Target, the 4Fe-4S dicluster domain-containing protein of Candidatus Lokiarchaeota archaeon: MKRLKINEKRCTGCTQCILVCPINLQIEPKLKQGVIPPKKDSKTDLIMRVINGKTTLIHPEYCYNKDFDFECERCVKICPTGAFQIIDEE

Starting design, a 78-residue minibinder: SDDLKDALKEVAKTSKTAKEMAKGVLDTLDKHGVSEEIRERGKLVAANTKTMLANGADEDYVKNIAKKDMAIIAELAN

The two are predicted to dock like this:
Amino acid sequence: MKRLKINEKRCTGCTQCILVCPINLQIEPKLKQGVIPPKKDSKTDLIMRVINGKTTLIHPEYCYNKDFDFECERCVKICPTGAFQIIDEE
Amino acid sequence: SDDLKDALKEVAKTSKTAKEMAKGVLDTLDKHGVSEEIRERGKLVAANTKTMLANGADEDYVKNIAKKDMAIIAELAN
Repeated sequence: MKRLKINEKRCTGCTQCILVCPINLQIEPKLKQGVIPPKKDSKTDLIMRVINGKTTLIHPEYCYNKDFDFECERCVKICPTGAFQIIDEE
Repeated sequence: SDDLKDALKEVAKTSKTAKEMAKGVLDTLDKHGVSEEIRERGKLVAANTKTMLANGADEDYVKNIAKKDMAIIAELAN
């Protein structure tokens, strides 16, 4: 099973991963550069947010779910420091 | 590569705008003959800088992000 992971030590907090994630955009269609997304219930929150200057994975289980297209690599490809990885979990 | 780190610090010190800094990053990486992976990461810094500015992000914020990205990229180039 594939899982999305982040190395926070490489994250600069640029927010580009938040803005390009299709799951984030489905949950909050009005995501904008420089605007903190509205507070949401923890069970229905975004897949990821910037918290304390670093991208935090809130619902990484949404990524590579059987009900979603698992070929998405937007956050991996947009990150200039290579903070994201997609790993095989056993 | 101390030479690359020093060169990138100078780009950060002397660039007045985030756009100048992004260009200076690419020029510096070219001069130092970095790997294709590192060069592609530099292109992402420049592209993200352009995108953030186009979306109305604060110049000093974008410049600070680019500066942090360059520091990490310099470490990866080792």

The site comprises target residues Lys9, Arg10, Gln16, Lys77 and Ile78 in helices, and Thr12 to Thr15, Gln33 and Cys79 to Gly82 in loops. The binder faces it with helices 3 and 4. On helix 3, Arg41 and Asn48 form hydrogen bonds to the backbone of target Pro80 and Ile78, respectively. On helix 4, Tyr61 bonds to the backbone of target Gly13, and Asp69 to target Thr12. All structures and binding effects described here are inferred by computation, not observed. Substitutions always refer to the binder.

The affinity of the p.Arg41Ile, p.Asn48Gln mutant is estimated to be far lower than that of the starting design. Isoleucine cannot replace the hydrogen bond from Arg41 to target Pro80, and glutamine, one carbon longer than asparagine, may overshoot the backbone of target Ile78. The mutant cannot be placed reliably on the target, so its contacts are unknown. Both substitutions are discarded.

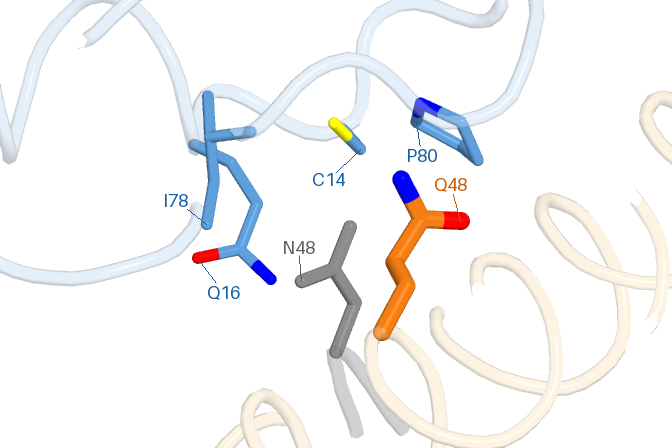
Substitution p.Asn48Gln near target Gln16, Ile78 and Pro80, with the old side chain gray, the new one orange and target residues blue. These views use one predicted model apiece and draw its polar contacts as dashes; only those that persist from model to model count as bonds in the text.

Once p.Asp69Tyr, p.Ile72Met and p.Ile73Lys are introduced, the design becomes a weaker binder in the prediction. On helix 4, Asp69 bonds to target Thr12, Ile72 rests against target Arg10 and Thr81, and Ile73 grazes target Pro80. Tyrosine may be too long for position 69, and lysine brings charge near a nonpolar ring, but no dependable complex emerges to test either idea. The starting design is retained.

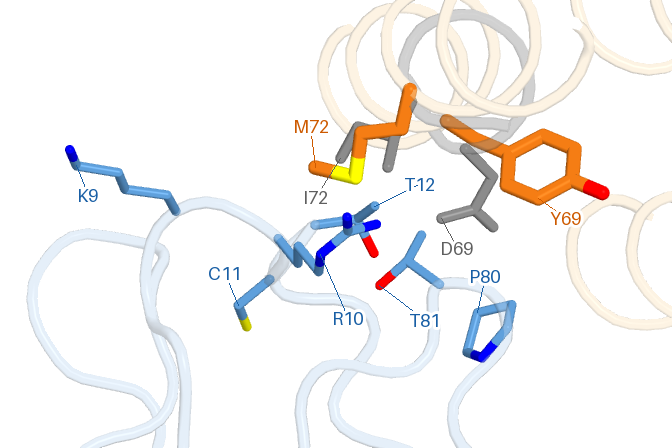
Substitutions p.Ile72Met and p.Asp69Tyr near target Arg10, Thr12, Pro80 and Thr81.

Incorporating p.Val25Leu, p.Asn55Lys and p.Tyr61Trp is predicted to boost affinity. Position 25, on helix 2, makes no lasting target contact, and Lys55 on helix 3 lies against target Gln33 as asparagine did. Trp61 trades the tyrosine's hydrogen bond to target Gly13 for contact with target Cys14, whose sulfur may suit the broad indole ring. Elsewhere, binder Met52 gains contact with target Gln16, while binder Asp69 loses its bond to Thr12 and its close fit against Pro80. Added packing may outweigh the lost bonds, although no single substitution can be credited. This mutant becomes the best design so far.

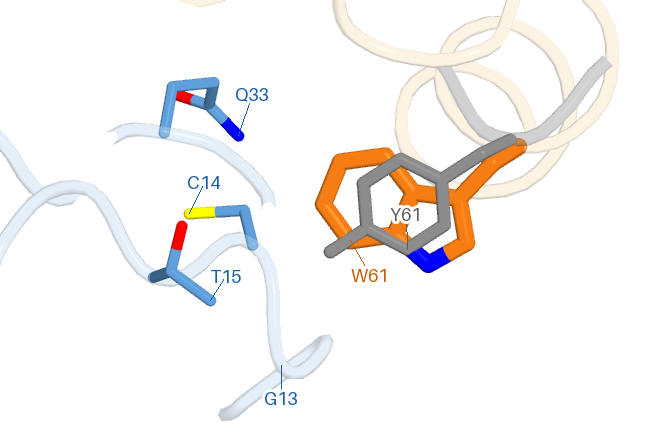
Substitution p.Tyr61Trp near target Gly13, Cys14, Thr15 and Gln33.

For p.Val45Arg, p.Ala57Tyr and p.Ile73Phe, the model expects binding to fall sharply. Val45 on helix 3 and, more lightly, Ile73 touch target Pro80, while Ala57, in the loop between helices 3 and 4, meets target Gln33. Every replacement is larger, so crowding is a plausible cause, though the mutant's position on the target is unresolved. None is kept.

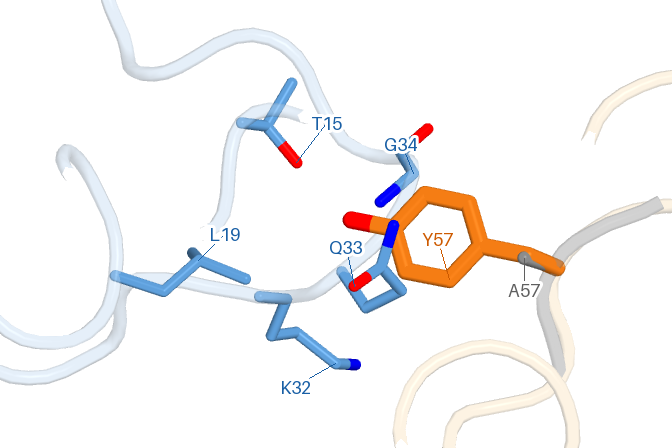
Substitution p.Ala57Tyr, overlaid on the earlier design's pose, near target Thr15, Lys32 and Gln33.

The predicted grip of the p.Arg41Glu, p.Lys55Ile, p.Leu76Glu mutant loosens greatly. Binder Arg41 lies near the like-charged target Arg10, which Leu76 on helix 4 brushes, so glutamates might seem complementary. However, glutamate cannot donate a hydrogen bond to the Pro80 backbone, and isoleucine puts a short, branched side chain beside polar target Gln33. No credible binding mode is found, and the set is dropped.

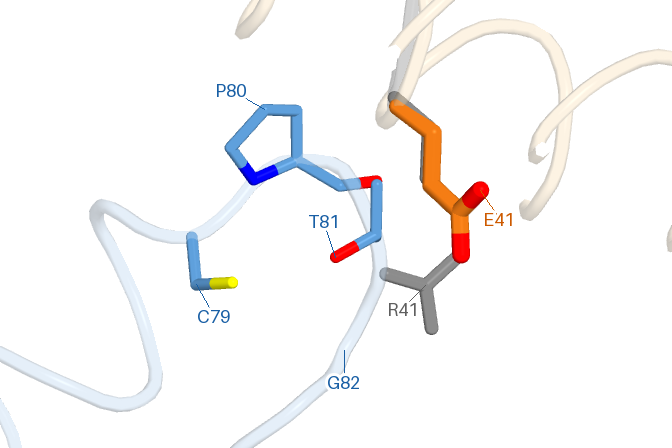
Substitution p.Arg41Glu, overlaid on the earlier design's pose, near target Pro80, Thr81 and Gly82.

The affinity of the p.Lys55Leu, p.Ile65Met mutant is estimated to be well below that of the best design so far. Lys55 contacts target Gln33, and Ile65 on helix 4 sits against target Thr12 and Cys14. Leucine removes a polar tip, and methionine replaces a compact shape with a flexible chain. Either could matter, as the complex is too uncertain to read. Neither is retained.

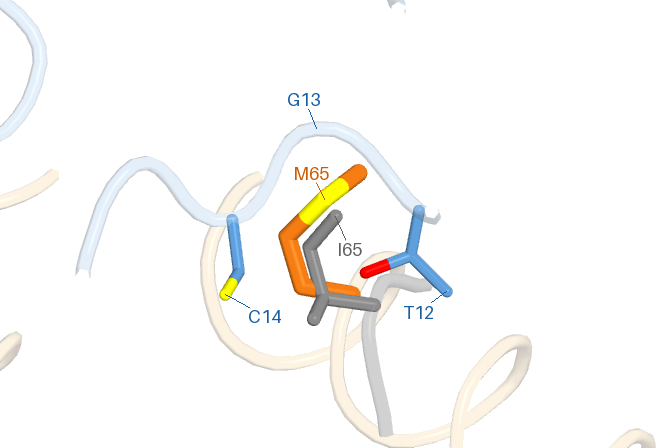
Substitution p.Ile65Met near target Thr12, Gly13 and Cys14.

Once p.Ala57Val, p.Lys68Arg and p.Ile72Ala are introduced, the design is predicted to become a much weaker binder. Valine adds bulk beside target Gln33, arginine enlarges the helix 4 side chain lying along target Thr12, and alanine removes most of the surface that meets target Arg10 and Thr81. That lost surface is a possible cause, but the new contacts cannot be established. All three are set aside.

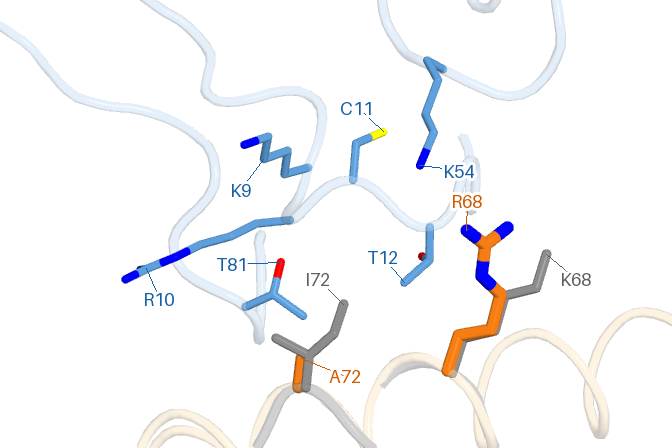
Substitutions p.Ile72Ala and p.Lys68Arg, overlaid on the earlier design's pose, near target Arg10, Thr12 and Thr81.

Incorporating p.Arg41Gln and p.Ile73Leu is expected to reduce affinity substantially. Glutamine can donate a hydrogen bond but may be too short to reach the backbone of target Pro80 as Arg41 does. Ile73 only skims that proline, although its shape could matter within the binder. The mutant has no well-defined placement and is not pursued.

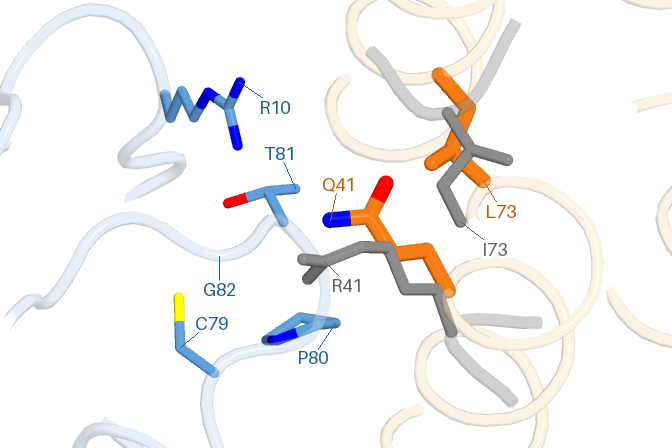
Substitutions p.Arg41Gln and p.Ile73Leu near target Arg10, Pro80 and Thr81.

For p.Arg41Val and p.Val45Met, the model expects a steep fall in binding. Both original residues, a turn apart on helix 3, touch target Pro80. Valine gives up the reach and hydrogen bond of arginine, while methionine may crowd the proline ring. With no trustworthy complex, these effects cannot be separated, and the pair is discarded.

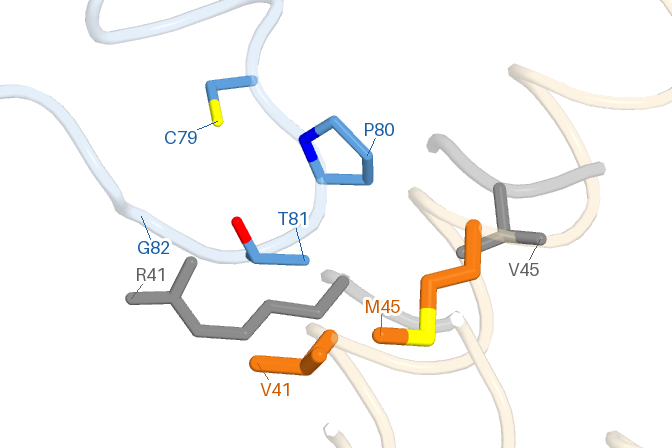
Substitutions p.Arg41Val and p.Val45Met near target Cys79, Pro80 and Thr81.

The modelled grip of the p.His32Phe, p.Asp69His mutant tightens. Position 32, on helix 2, has no persistent target contact before or after. Asp69 is only marginally engaged by this stage, whereas His69 hydrogen-bonds to target Thr12 and fits against Thr12, Cys14 and Pro80. An imidazole offers both a polar nitrogen and a flat face, which may suit this partly polar recess, though an indirect contribution from Phe32 remains possible. Both substitutions join the best design so far.

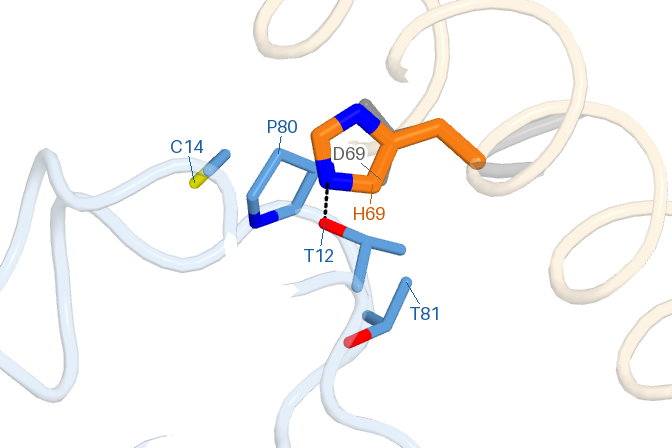
Substitution p.Asp69His near target Thr12, Cys14, Pro80 and Thr81.

The affinity of the p.Met52Ala, p.Ile65Val, p.Ile72Arg mutant is estimated to be far below that of the best design so far. Alanine cannot span target Gln16 and Gln33 as Met52 does from helix 3, and valine offers target Cys14 less surface than Ile65. Arg72 would also bring positive charge toward target Arg10. These explanations are tentative because the binding geometry is undetermined. None is carried forward.

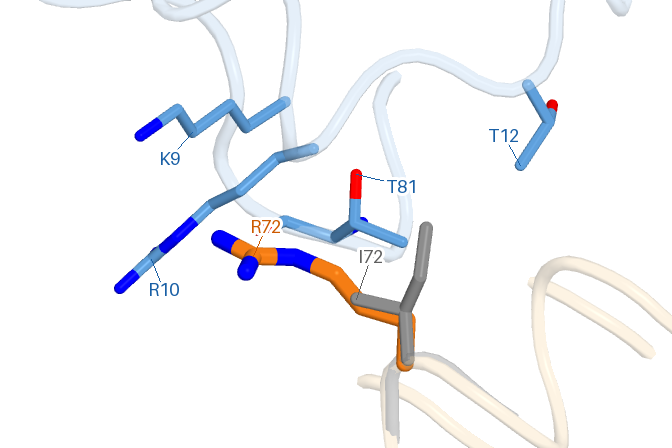
Substitution p.Ile72Arg, overlaid on the earlier design's pose, near target Lys9, Arg10 and Thr81.

Once p.Arg41Tyr, p.Asn48Tyr and p.Ile65Trp are introduced, the design becomes a far weaker binder in the model. Large rings replace the residues bonded to the backbone of target Pro80 and Ile78, as well as the isoleucine against target Cys14. They may both disrupt those bonds and overfill the interface, although no reliable arrangement is obtained. The set is dropped.

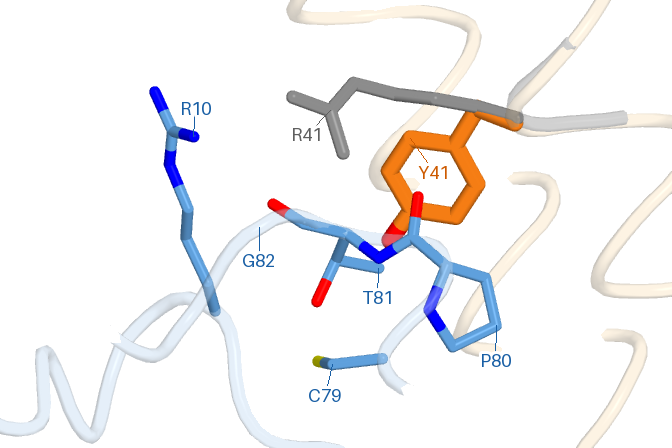
Substitution p.Arg41Tyr, overlaid on the earlier design's pose, near target Arg10, Pro80 and Thr81.

Incorporating p.Ile65Phe, p.Lys68Tyr and p.Ile72Arg is predicted to reduce affinity severely. These successive turns of helix 4 meet target Cys14, Thr12, and Arg10 with Thr81, respectively. Added bulk could lift the helix off the target, and Arg72 again risks repulsion from Arg10. The mutant's contacts remain unknown, and the best design so far is unchanged.

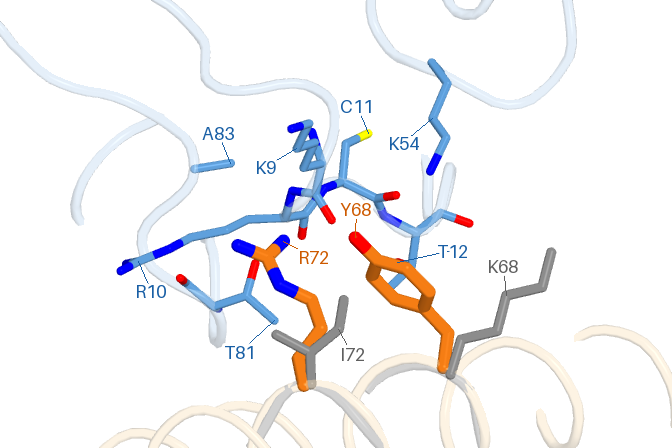
Substitutions p.Ile72Arg and p.Lys68Tyr, overlaid on the earlier design's pose, near target Arg10, Thr12 and Thr81.

For p.Leu44Asn, p.Ala66Leu and p.His69Ser, the model expects binding to drop markedly. Asparagine puts a polar group where Leu44, on helix 3, covers nonpolar target Ile78 and Pro80. Serine keeps a hydrogen-bonding group but probably cannot fill the space between target Thr12, Cys14 and Pro80. Ala66 on helix 4 makes no regular target contact. The complex is poorly defined, and none of the three is kept.

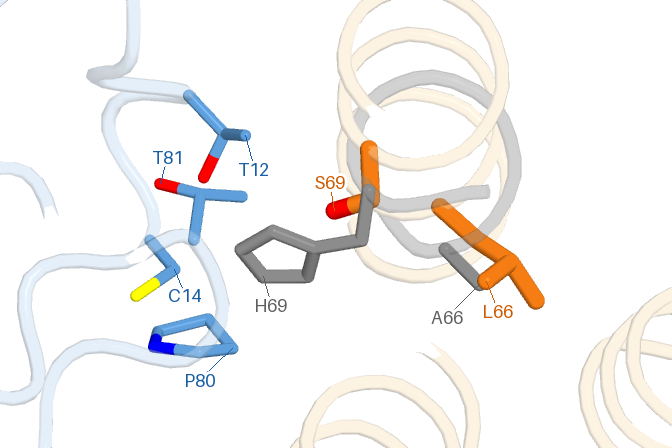
Substitutions p.His69Ser and p.Ala66Leu near target Thr12, Cys14 and Pro80.

The predicted grip of the p.Arg41Lys, p.Lys68Pro mutant loosens considerably. Here the binder adopts a different pose. Binder Lys41 forms a salt bridge with target Asp41 and touches target Thr44, while binder Pro68 meets target Ile23 and Phe70 instead of Thr12. Proline may distort helix 4, and lysine may not reproduce the arginine's bond to Pro80. The new contacts apparently do not compensate, and the mutant is discarded.

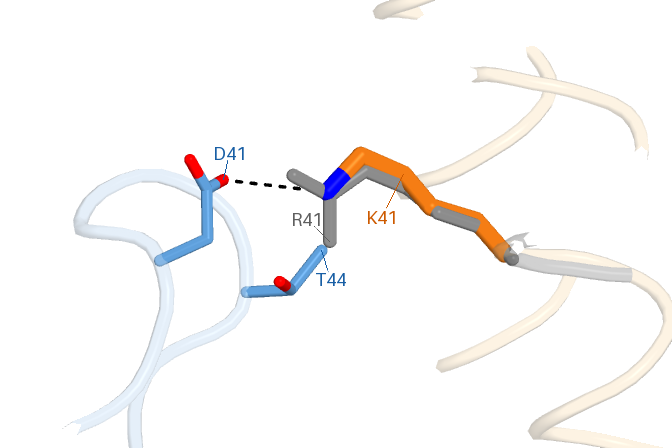
Substitution p.Arg41Lys near target Asp41 and Thr44, with the old binder overlaid on the new pose.

The affinity of the p.Lys55Glu, p.Lys68His mutant is estimated to be much lower than that of the best design so far. The long lysine chains lie against target Gln33 and Thr12, respectively. Both replacements are shorter, and together they remove positive charge, but without a dependable structure the contacts do not explain the loss. Both lysines stay.

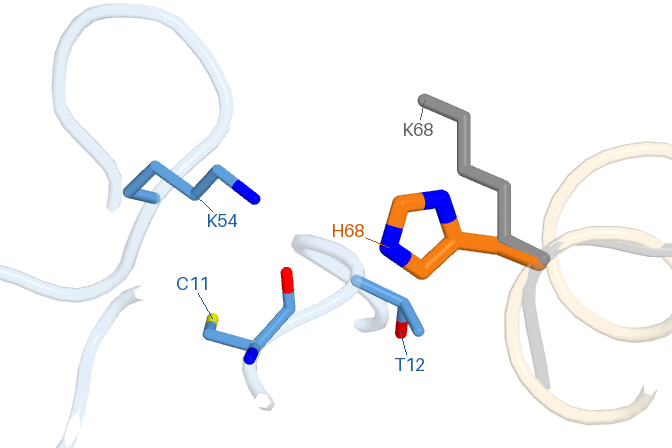
Substitution p.Lys68His, overlaid on the earlier design's pose, near target Cys11, Thr12 and Lys54.

Once p.Asn48Leu and p.His69Thr are introduced, the design is expected to become a much weaker binder. Leucine resembles asparagine in size but cannot bond to the backbone of target Ile78. Threonine, like serine, probably lacks the reach of His69 across target Thr12, Cys14 and Pro80. No convincing complex is found, and neither substitution is kept.

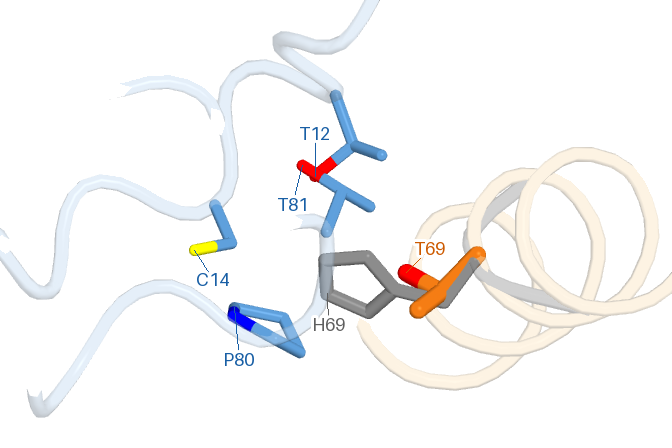
Substitution p.His69Thr near target Thr12, Cys14, Pro80 and Thr81.

Incorporating p.Leu44Ile and p.Asp60Glu is predicted to boost affinity. Ile44 keeps the leucine's contact with target Pro80 but gives up that with Ile78, and position 60, on helix 4, stays clear of the target. These contacts do not explain the gain. Glutamate generally favors helices more than aspartate does, so an effect on the binder's fold is possible. This mutant becomes the best design so far.

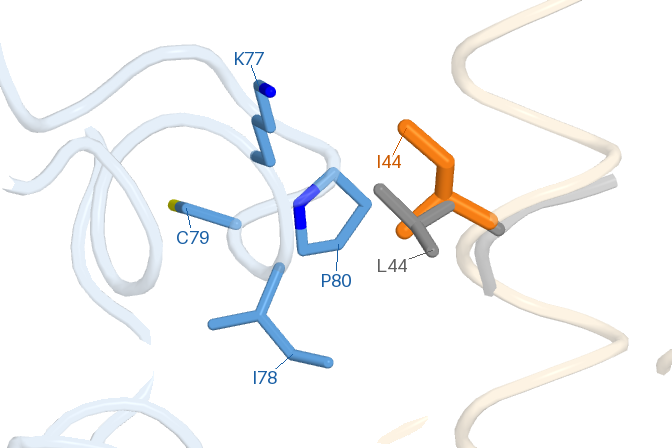
Substitution p.Leu44Ile near target Lys77, Ile78, Cys79 and Pro80.

For p.Asp6Glu and p.Trp61Tyr, the model expects binding to fall. Position 6, on helix 1, has no sustained target contact in either form. Whereas Trp61 rests against target Cys14, the restored tyrosine only grazes Gly13, Cys14, Thr15 and Gln33, without recovering its original hydrogen bond. Binder Ile65 also loses contact with target Thr12. This supports a preference for the larger ring, although the accompanying substitution prevents a clean attribution. Neither is retained.

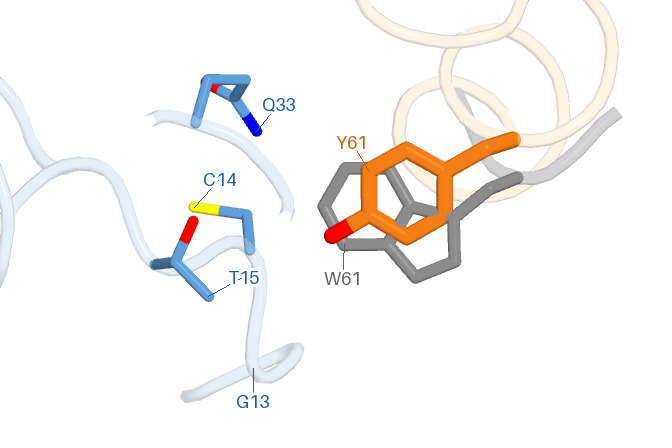
Substitution p.Trp61Tyr near target Gly13, Cys14, Thr15 and Gln33.

The best design overall carries p.Val25Leu, p.His32Phe, p.Leu44Ile, p.Asn55Lys, p.Asp60Glu, p.Tyr61Trp and p.Asp69His. It is predicted to bind far better than the starting design, and its interface is modelled with confidence.

Final design: SDDLKDALKEVAKTSKTAKEMAKGLLDTLDKFGVSEEIRERGKIVAANTKTMLAKGADEEWVKNIAKKHMAIIAELAN

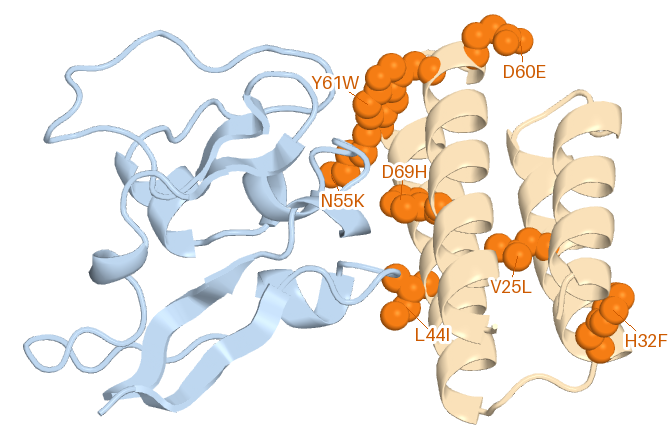
The whole final complex, with the target pale blue, the binder pale orange and side chains that differ from the start shown as orange spheres.

Against this target, the predictions favor a binder that surrounds Pro80 and covers the Thr12 to Cys14 loop. On binder helix 3, this means Arg41 and Asn48 for hydrogen bonds to the backbone of target Pro80 and Ile78, and compact nonpolar Ile44 and Val45 against the proline. The long chains of binder Met52 and Lys55, with small Ala57 in the following loop, cover target Gln33, and Met52 also reaches Gln16. On binder helix 4, the favored residues are a broad Trp61 against target Cys14, Ile65 and Lys68 along target Thr12, a His69 that both bonds to Thr12 and fits against Cys14 and Pro80, and nonpolar Ile72 and Leu76 against target Arg10 and Thr81.

The predictions disfavor replacing binder Arg41, despite the like charge nearby, or altering Asn48, Ile65, Lys68 or Ile72. They also argue against added bulk at positions 45 and 57, small hydroxyl side chains at 69, and proline within helix 4. Because every mutant combines substitutions, these preferences are inferences from groups of changes, and none is established for a single residue alone.